The binder covers a patch on the target built mostly from two helical stretches, with one arginine in a nearby loop. The patch mixes greasy leucine, phenylalanine and valine side chains with polar glutamines, a histidine and a cluster of acidic residues. The target is a DUF7344 domain-containing protein from Natronorubrum, and the binder is a nanobody, which reaches it mainly through its three variable loops, CDR1, CDR2 and CDR3. Every structure and binding effect described here is a computed prediction; nothing was measured in the laboratory.

Target sequence: MTDRNVVGASDNTCTAISFDLLSDPCRQSIFQYVLQTRTDSVSFTELATNVGPRPASSAETDAESQALELELRHVHLPMLDDAGLLEYEPSTDRIRLDQSAFTDCLEDVHSTVTALQNASLEQSPPR

Starting binder sequence: QVQLVETGGGLVQTGGSLRLSCKASGRVDNLLSMGWFRQAPGKERDFVAKIGVSSGRTTYADSVKGRFTISRDNASNMVYLLMNNLKPEDTAVYYCAALDFLSILYLPGSDYDYWGQGTQVTVSS

The predicted pose of the binder on its target:
Amino acid sequence: MTDRNVVGASDNTCTAISFDLLSDPCRQSIFQYVLQTRTDSVSFTELATNVGPRPASSAETDAESQALELELRHVHLPMLDDAGLLEYEPSTDRIRLDQSAFTDCLEDVHSTVTALQNASLEQSPPR
Amino acid sequence: QVQLVETGGGLVQTGGSLRLSCKASGRVDNLLSMGWFRQAPGKERDFVAKIGVSSGRTTYADSVKGRFTISRDNASNMVYLLMNNLKPEDTAVYYCAALDFLSILYLPGSDYDYWGQGTQVTVSS
Repeated sequence: MTDRNVVGASDNTCTAISFDLLSDPCRQSIFQYVLQTRTDSVSFTELATNVGPRPASSAETDAESQALELELRHVHLPMLDDAGLLEYEPSTDRIRLDQSAFTDCLEDVHSTVTALQNASLEQSPPR
Repeated sequence: QVQLVETGGGLVQTGGSLRLSCKASGRVDNLLSMGWFRQAPGKERDFVAKIGVSSGRTTYADSVKGRFTISRDNASNMVYLLMNNLKPEDTAVYYCAALDFLSILYLPGSDYDYWGQGTQVTVSS
């Protein structure tokens, strides 16, 4: 079974991937970090220090920190790399970021949500 | 947090042109998109055009394509709407709007976050 997002390899495929990328609190945190810092690259250590499913607190355990790092290395960074938002090489400590790809992803989500809300398929108008 | 102020509205004859301006000020660092909407008396507010703050990508309502042009000056946080070949049906209050990317990240169903007070455009025969 191929990727469920193969329908028309076009802008529509990018939109479906964009919703999936934003469905996870850690990836949402990565988006916020990248867009607020506007940097074109970051070290893995700096990223891991600043992102997570919630803001870092003063008492993060070694186990919690290690779990986040594993999830970043094996799930989130590979997903974002596959989607073209960043370049992640597991053997290096440097991650190259594509600012326009991050903003394009958010713009795609916004356009889709707005189109769905404005379509007259809903019968509850106080919109 | 973000204040939007429109200028440039007025009275113009059919076939004429106007340029609306919108100045964004305050905490503008997180803006993803800016745009123009309009509302004629007794009607719902309609989308006119939008521009991506970083991408520069533009989108227009079908009713204004080919006649209106949205543009942005990054240095000044100004967004413009050049309206050519104006028609009486373009008569409306025009509103500038802006979208914070944090809203899309955490509340993707929300409308634009910030709205100006509006500027009147009246197109006479």

Residues are numbered sequentially along each chain.

In the starting model, the CDR3 residues F101, L102, I104, L105 and Y106 rest on the target's helices, touching residues such as Q28, F31, Q32 and L106. L99 and Y112, also in CDR3, lie against target H110. In CDR2, R57 forms salt bridges with target E107 and D108. In CDR1, the backbone of D29 hydrogen-bonds to target R38. This design is the first running best.

## S54E + Y112F

This variant changes S54 in CDR2 to glutamate and Y112 in CDR3 to phenylalanine, and predicted binding is essentially unchanged. S54 has only slight contact with target T103. E54 lies more firmly against T103 and forms a salt bridge with target R38, as opposite charges can. F112 keeps the aromatic contact with target H110 without tyrosine's hydroxyl. The contacts do not show why the added salt bridge brings no overall gain. The running best stays as it was.

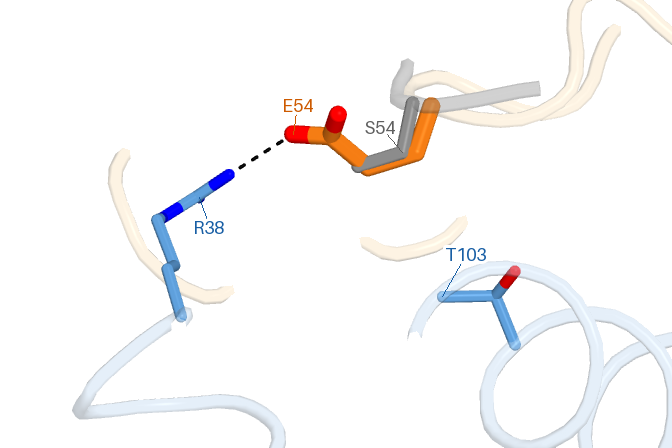
Close-up of S54E, with the old side chain in gray, the new one in orange and target residues R38 and T103 in blue. Here and below, any dashes link polar atoms that lie close in one sampled model; the text counts only contacts that most of the models share.

## L99F + L105F

Here two CDR3 leucines both become phenylalanine, and the pair is predicted to be severely damaging. In the running best, L99 touches target H110, while L105 nestles against target F31, Q32 and L106 and its backbone hydrogen-bonds to Q28. With both substitutions, the model no longer places the binder reliably, so no new contacts can be described. Phenylalanine is bulkier than leucine, and one or both rings may be too large for the space available. The variant cannot say which substitution does the harm, and it is not carried forward.

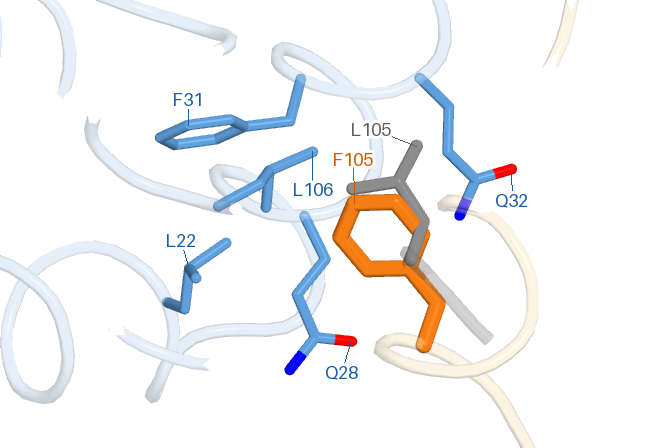
Close-up of L105F with target residues L22, Q28, F31, Q32 and L106.

## S54L + I104V

This variant places leucine at position 54 in CDR2 and valine at position 104 in CDR3, and it is predicted to improve binding. L54 makes firmer contact with target T103 than serine does, plausibly because it offers more nonpolar surface. V104, though smaller than isoleucine, still touches target L106, V109 and H110. Elsewhere, Y106 gains contact with target Q32, and the backbone of S110 gains a hydrogen bond to H110. The two substitutions arrive together, so the credit is shared. Both enter the running best.

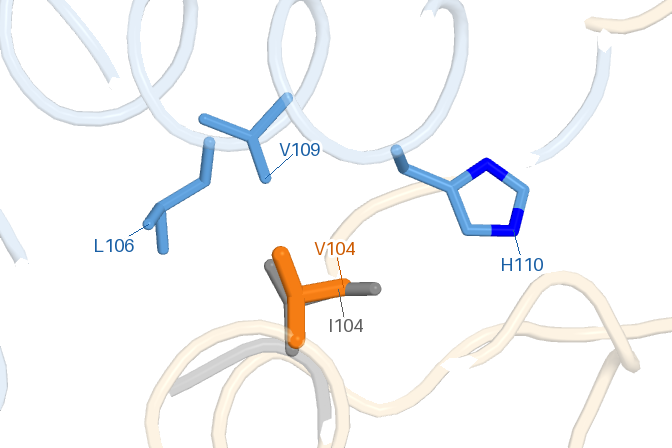
Close-up of I104V with target residues L106, V109 and H110.

## D29G + S110G

Glycine replaces D29 in CDR1 and S110 in CDR3, and the pair is predicted to be tolerated, with no real change in binding. The hydrogen bond from position 29 to target R38 comes from the binder's backbone, and it survives the loss of the aspartate side chain. At position 110, the backbone hydrogen bonds to target H110 and Q117 also remain, but the serine side chain's contact with T114 and its own hydrogen bond to Q117 disappear. R57 gains a salt bridge with target D104, which may help offset that loss. The running best keeps D29 and S110.

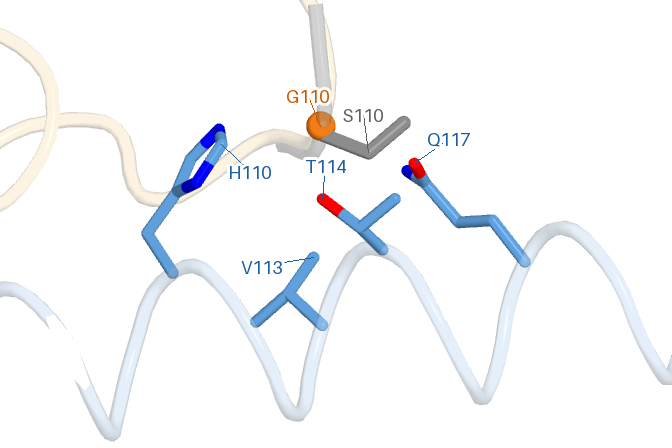
Close-up of S110G with target residues H110, V113, T114 and Q117.

## V28T + D29F

Two neighboring CDR1 residues change, V28 to threonine and D29 to phenylalanine, and predicted binding is far weaker. V28 has no lasting contact with the target, whereas the backbone of D29 hydrogen-bonds to target R38. The variant yields no dependable placement on the target, so the fate of that bond is unknown. A large aromatic side chain at position 29 may disturb the loop, but the V28T change is not tested separately. Neither substitution is kept.

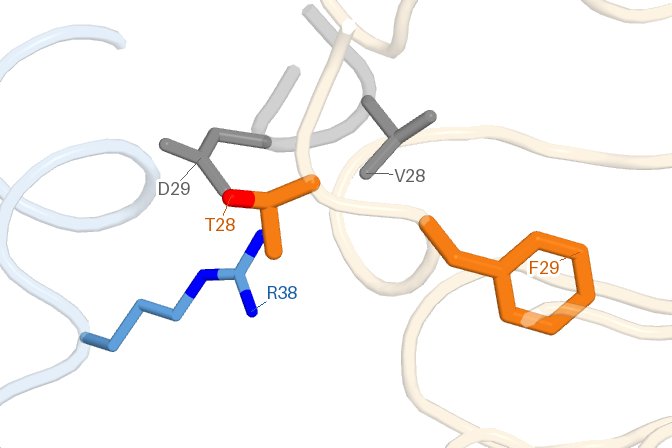
Close-up of V28T and D29F near target residue R38, with the variant laid onto the earlier design's pose.

## G109S + Y112W

In CDR3, G109 becomes serine and Y112 becomes tryptophan, and the combination is computed to be favorable. G109 has only light contact with target H110, V113 and Q117; S109 adds a backbone hydrogen bond to H110. W112 stays against H110, where its larger aromatic surface may suit the histidine better. R57 also gains a salt bridge with target D104, while the backbone of S110 gives up its hydrogen bond to H110. No single change can claim the improvement. S109 and W112 join the running best.

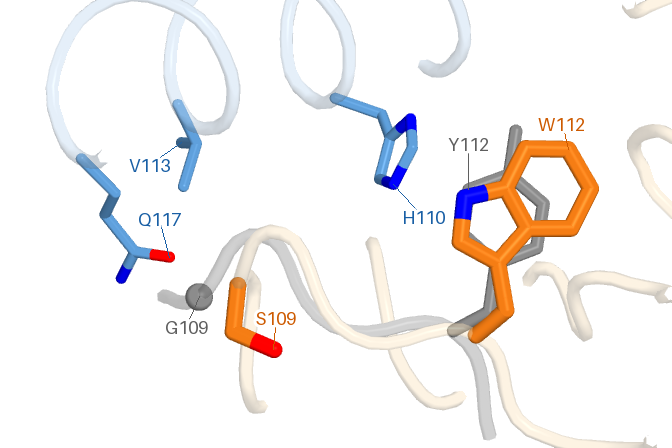
Close-up of G109S and Y112W with target residues H110, V113 and Q117.

## L54K + S110G

Lysine replaces L54 in CDR2 and glycine replaces S110 in CDR3; predicted binding stays about level with the running best. K54 remains in contact with target T103 and adds a hydrogen bond to target Q99. G110 keeps the backbone hydrogen bond to Q117 but loses the serine side chain's contacts with T114 and Q117, including its hydrogen bond. The backbone bond from S109 to target H110 is lost too. The gain at position 54 may be balanced by these losses, though the pair leaves that unproven. The running best does not change.

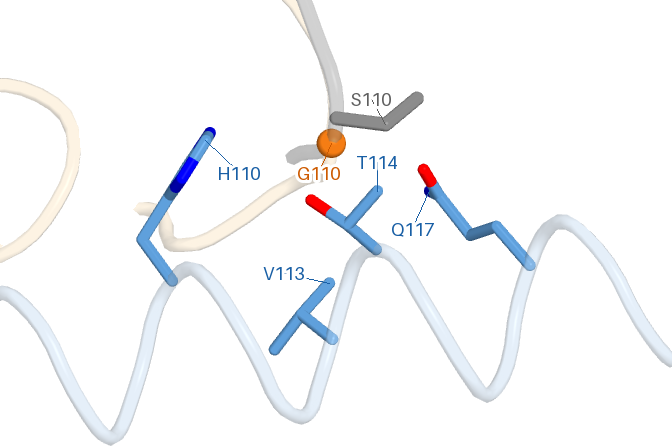
Close-up of S110G with target residues H110, V113, T114 and Q117.

## L54R + V104G

With arginine at position 54 and glycine at position 104, the variant is expected to hurt binding. The R54 side chain hydrogen-bonds to the backbone of target L35, but it leaves T103 and brings its positive charge close to target R38. G104 has no side chain to maintain valine's contacts with V109 and H110, and only a faint one with L106 remains. Nearby, L105 and P108 pick up new contacts with L106 and V109, while L32 loses T103 and Y106 loses Q32. Lost nonpolar surface and like-charge repulsion are both plausible causes, and they cannot be separated here. L54 and V104 stay.

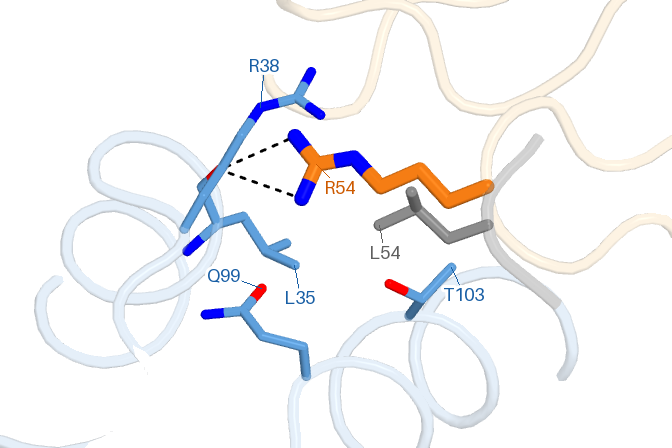
Close-up of L54R with target residues L35, R38, Q99 and T103.

## V53T + T59W

This variant puts threonine at position 53 and tryptophan at position 59, both in CDR2, with no clear effect on predicted binding. V53 only grazes target E107, and T53 loses even that. T59 has no stable contact with the target, whereas the much larger W59 reaches E107. K50 gains a hydrogen bond to target H110, but the backbone of S109 loses its own bond to the same residue. Gains and losses may simply cancel. The running best is retained.

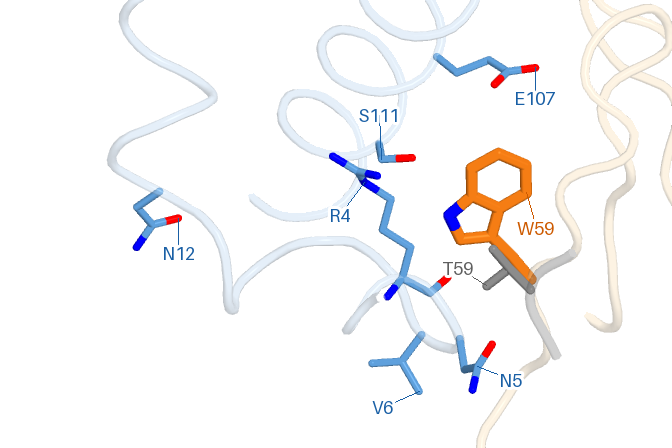
Close-up of T59W with target residues R4, N5, V6, N12, E107 and S111.

## L105I

A single CDR3 substitution turns L105 into isoleucine, and it is predicted to be advantageous. The backbone hydrogen bond to target Q28 remains, as does side-chain contact with Q28, F31 and Q32. I105 also touches target L106, while F101 gives up its contact there. Leucine and isoleucine are equally greasy and equal in size, so the difference probably lies in shape: isoleucine branches closer to the backbone. Because nothing else changes, this improvement belongs to L105I alone. I105 enters the running best.

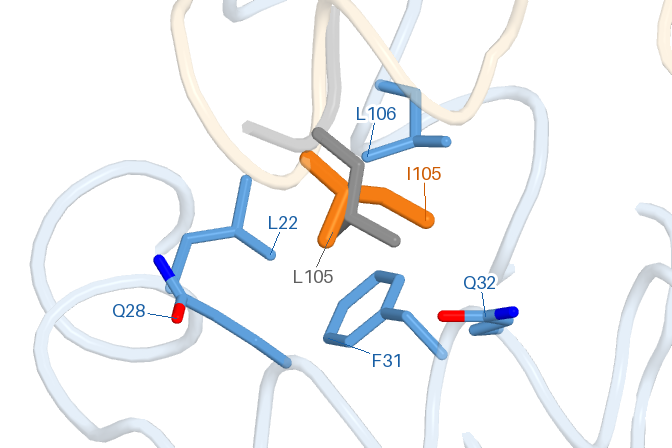
Close-up of L105I with target residues L22, Q28, F31, Q32 and L106.

## Y106H + S109I

Histidine replaces Y106 and isoleucine replaces S109, both in CDR3, and predicted binding drops sharply. Y106 lies against target Q28 and Q32 and hydrogen-bonds to Q32. H106 forms a hydrogen bond to Q28 instead but loses the rest, perhaps because its ring is smaller and reaches less far. I109 makes only marginal contact with H110. The damage extends to neighbors: I105 loses its backbone bond to Q28, and S110 loses its contact with T114 and its backbone bond to Q117. The pair does not reveal which substitution matters more, and the running best stands.

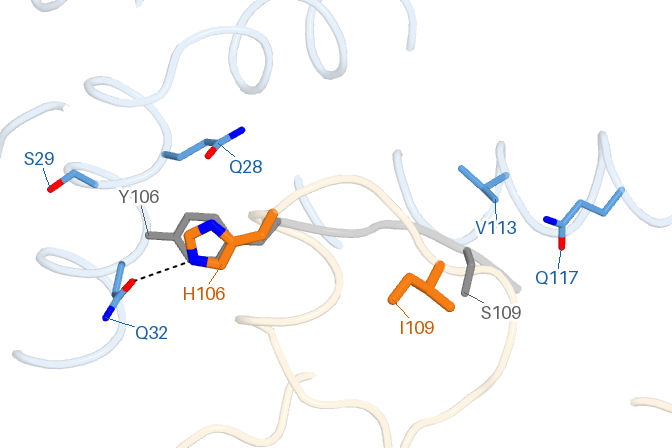
Close-up of Y106H and S109I with target residues Q28, S29, Q32, V113 and Q117.

## L54P + L99V

Proline at position 54 and valine at position 99 together are predicted to impair binding. Yet the listed contacts look the same: P54 still touches target T103, and V99 still touches target H110. Both new side chains are smaller than leucine, so each may cover less nonpolar surface, but the contacts themselves do not explain the loss. L54 and L99 remain.

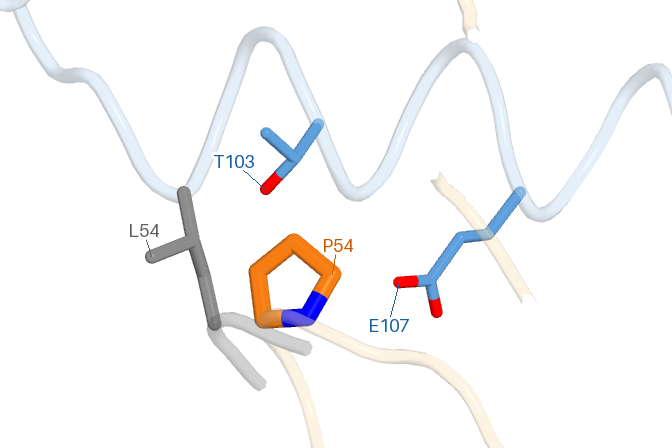
Close-up of L54P with target residues T103 and E107.

## G52N + I105V

Asparagine replaces G52 in CDR2 and valine replaces I105 in CDR3, and predicted binding is weaker. V105 keeps the backbone bond to target Q28 and the contacts with Q28, F31 and L106, but loses Q32, plausibly because valine is shorter than isoleucine. N52 adds only faint contacts near T103, D104 and E107. The polar network also shifts: K50 forms a salt bridge with E107 and S33 a hydrogen bond to it, S55 switches from E107 to D104, and R57 loses its salt bridge with E107. How much each substitution contributes is unresolved. The running best is unchanged.

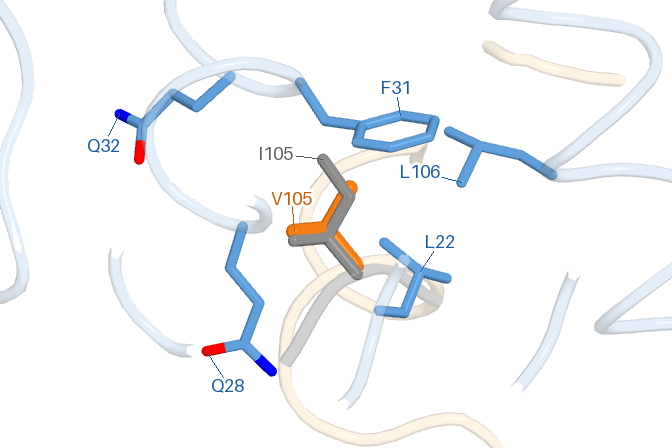
Close-up of I105V with target residues L22, Q28, F31, Q32 and L106.

## I105L + Y106F

This variant returns position 105 to leucine and changes Y106 to phenylalanine, and it is computed to be unfavorable. L105 loses contact with target L106, although F101 regains it. F106 keeps the aromatic contact with Q28 and Q32 but, lacking the hydroxyl, loses the hydrogen bond to Q32. The return to leucine undoes a substitution already predicted to help on its own, so a loss is expected from that alone; whether Y106F adds to it is unclear. I105 and Y106 are kept.

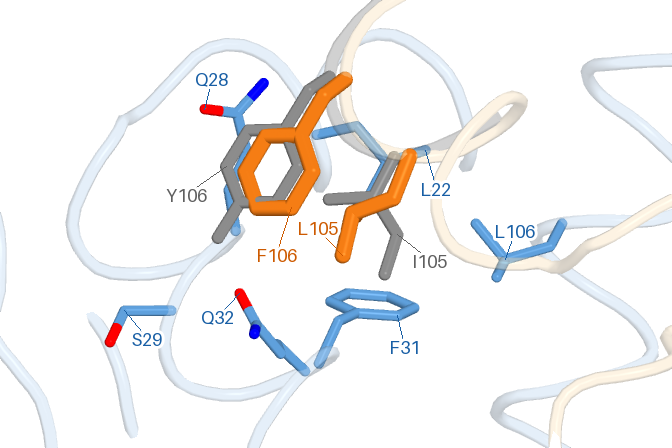
Close-up of I105L and Y106F with target residues L22, Q28, S29, F31, Q32 and L106.

## L99S + Y106K

Serine at position 99 and lysine at position 106, both in CDR3, are predicted to be damaging together. S99 still touches target H110, but with a smaller, more polar side chain. K106 has no aromatic ring, and only a trace of contact with Q28 survives. I105 also loses its backbone bond to Q28, L32 loses T103 and S110 loses T114. New contacts from S33 to H110 and from F47 to T114 and N118 do not make up the difference. Losing the tyrosine's ring is a likely contributor, though L99S may share the blame. The running best is not replaced.

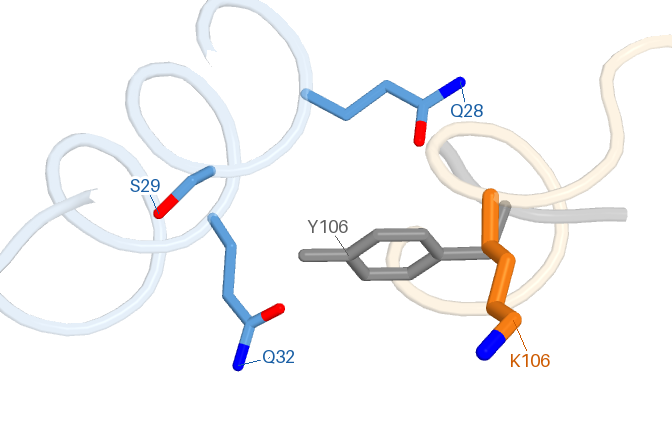
Close-up of Y106K with target residues Q28, S29 and Q32.

## The overall best design

The best design is the one that carries S54L, I104V, L105I, G109S and Y112W. Its predicted binding is far stronger than that of the starting design.

Final binder sequence: QVQLVETGGGLVQTGGSLRLSCKASGRVDNLLSMGWFRQAPGKERDFVAKIGVLSGRTTYADSVKGRFTISRDNASNMVYLLMNNLKPEDTAVYYCAALDFLSVIYLPSSDWDYWGQGTQVTVSS

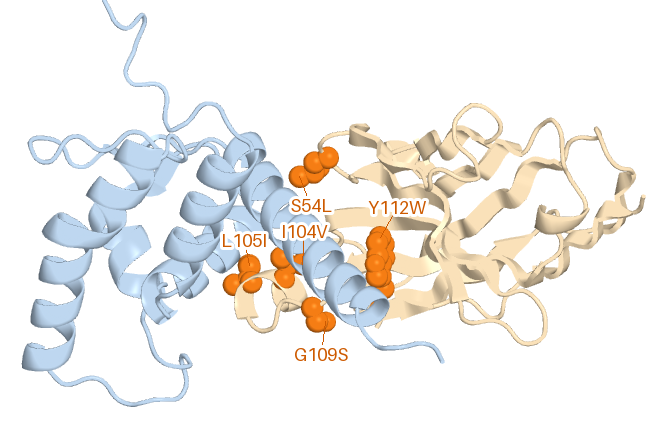
The whole final complex, with the target in pale blue, the binder in pale orange and the side chains that differ from the start as orange spheres.

## What this target wants from a binder

The predictions favor a CDR3 that lays a fitted, nonpolar surface across the target's helices. Position 105 gives the clearest lesson: isoleucine beats leucine when tested alone, while variants carrying valine or phenylalanine there fare worse. Position 104 favors a compact branched side chain such as valine, and the variant with glycine is weaker. Position 106 appears to need tyrosine, which combines an aromatic face with a hydrogen bond to target Q32; every variant that replaces it loses ground, always alongside another change.

Near target H110, the predictions favor leucine at 99 and a broad aromatic at 112, where tryptophan appears in an improved pair and phenylalanine in a neutral one. Serine at 109 belongs to that same improved pair. At 110, glycine is tolerated in both variants that carry it, so the serine side chain seems helpful at most.

In CDR2, leucine at 54 suits the spot beside target T103. Glutamate and lysine there bring no net gain despite new polar bonds, and arginine, close to target R38, appears in a weaker variant. R57 is worth keeping for its salt bridges with the target's acidic cluster. In CDR1, position 29 contributes through its backbone, so a small residue is tolerated, while phenylalanine is a risk. The broader caution is to avoid oversized rings in fitted places, loss of nonpolar surface over the helices, and the assumption that a new hydrogen bond or salt bridge must strengthen predicted binding.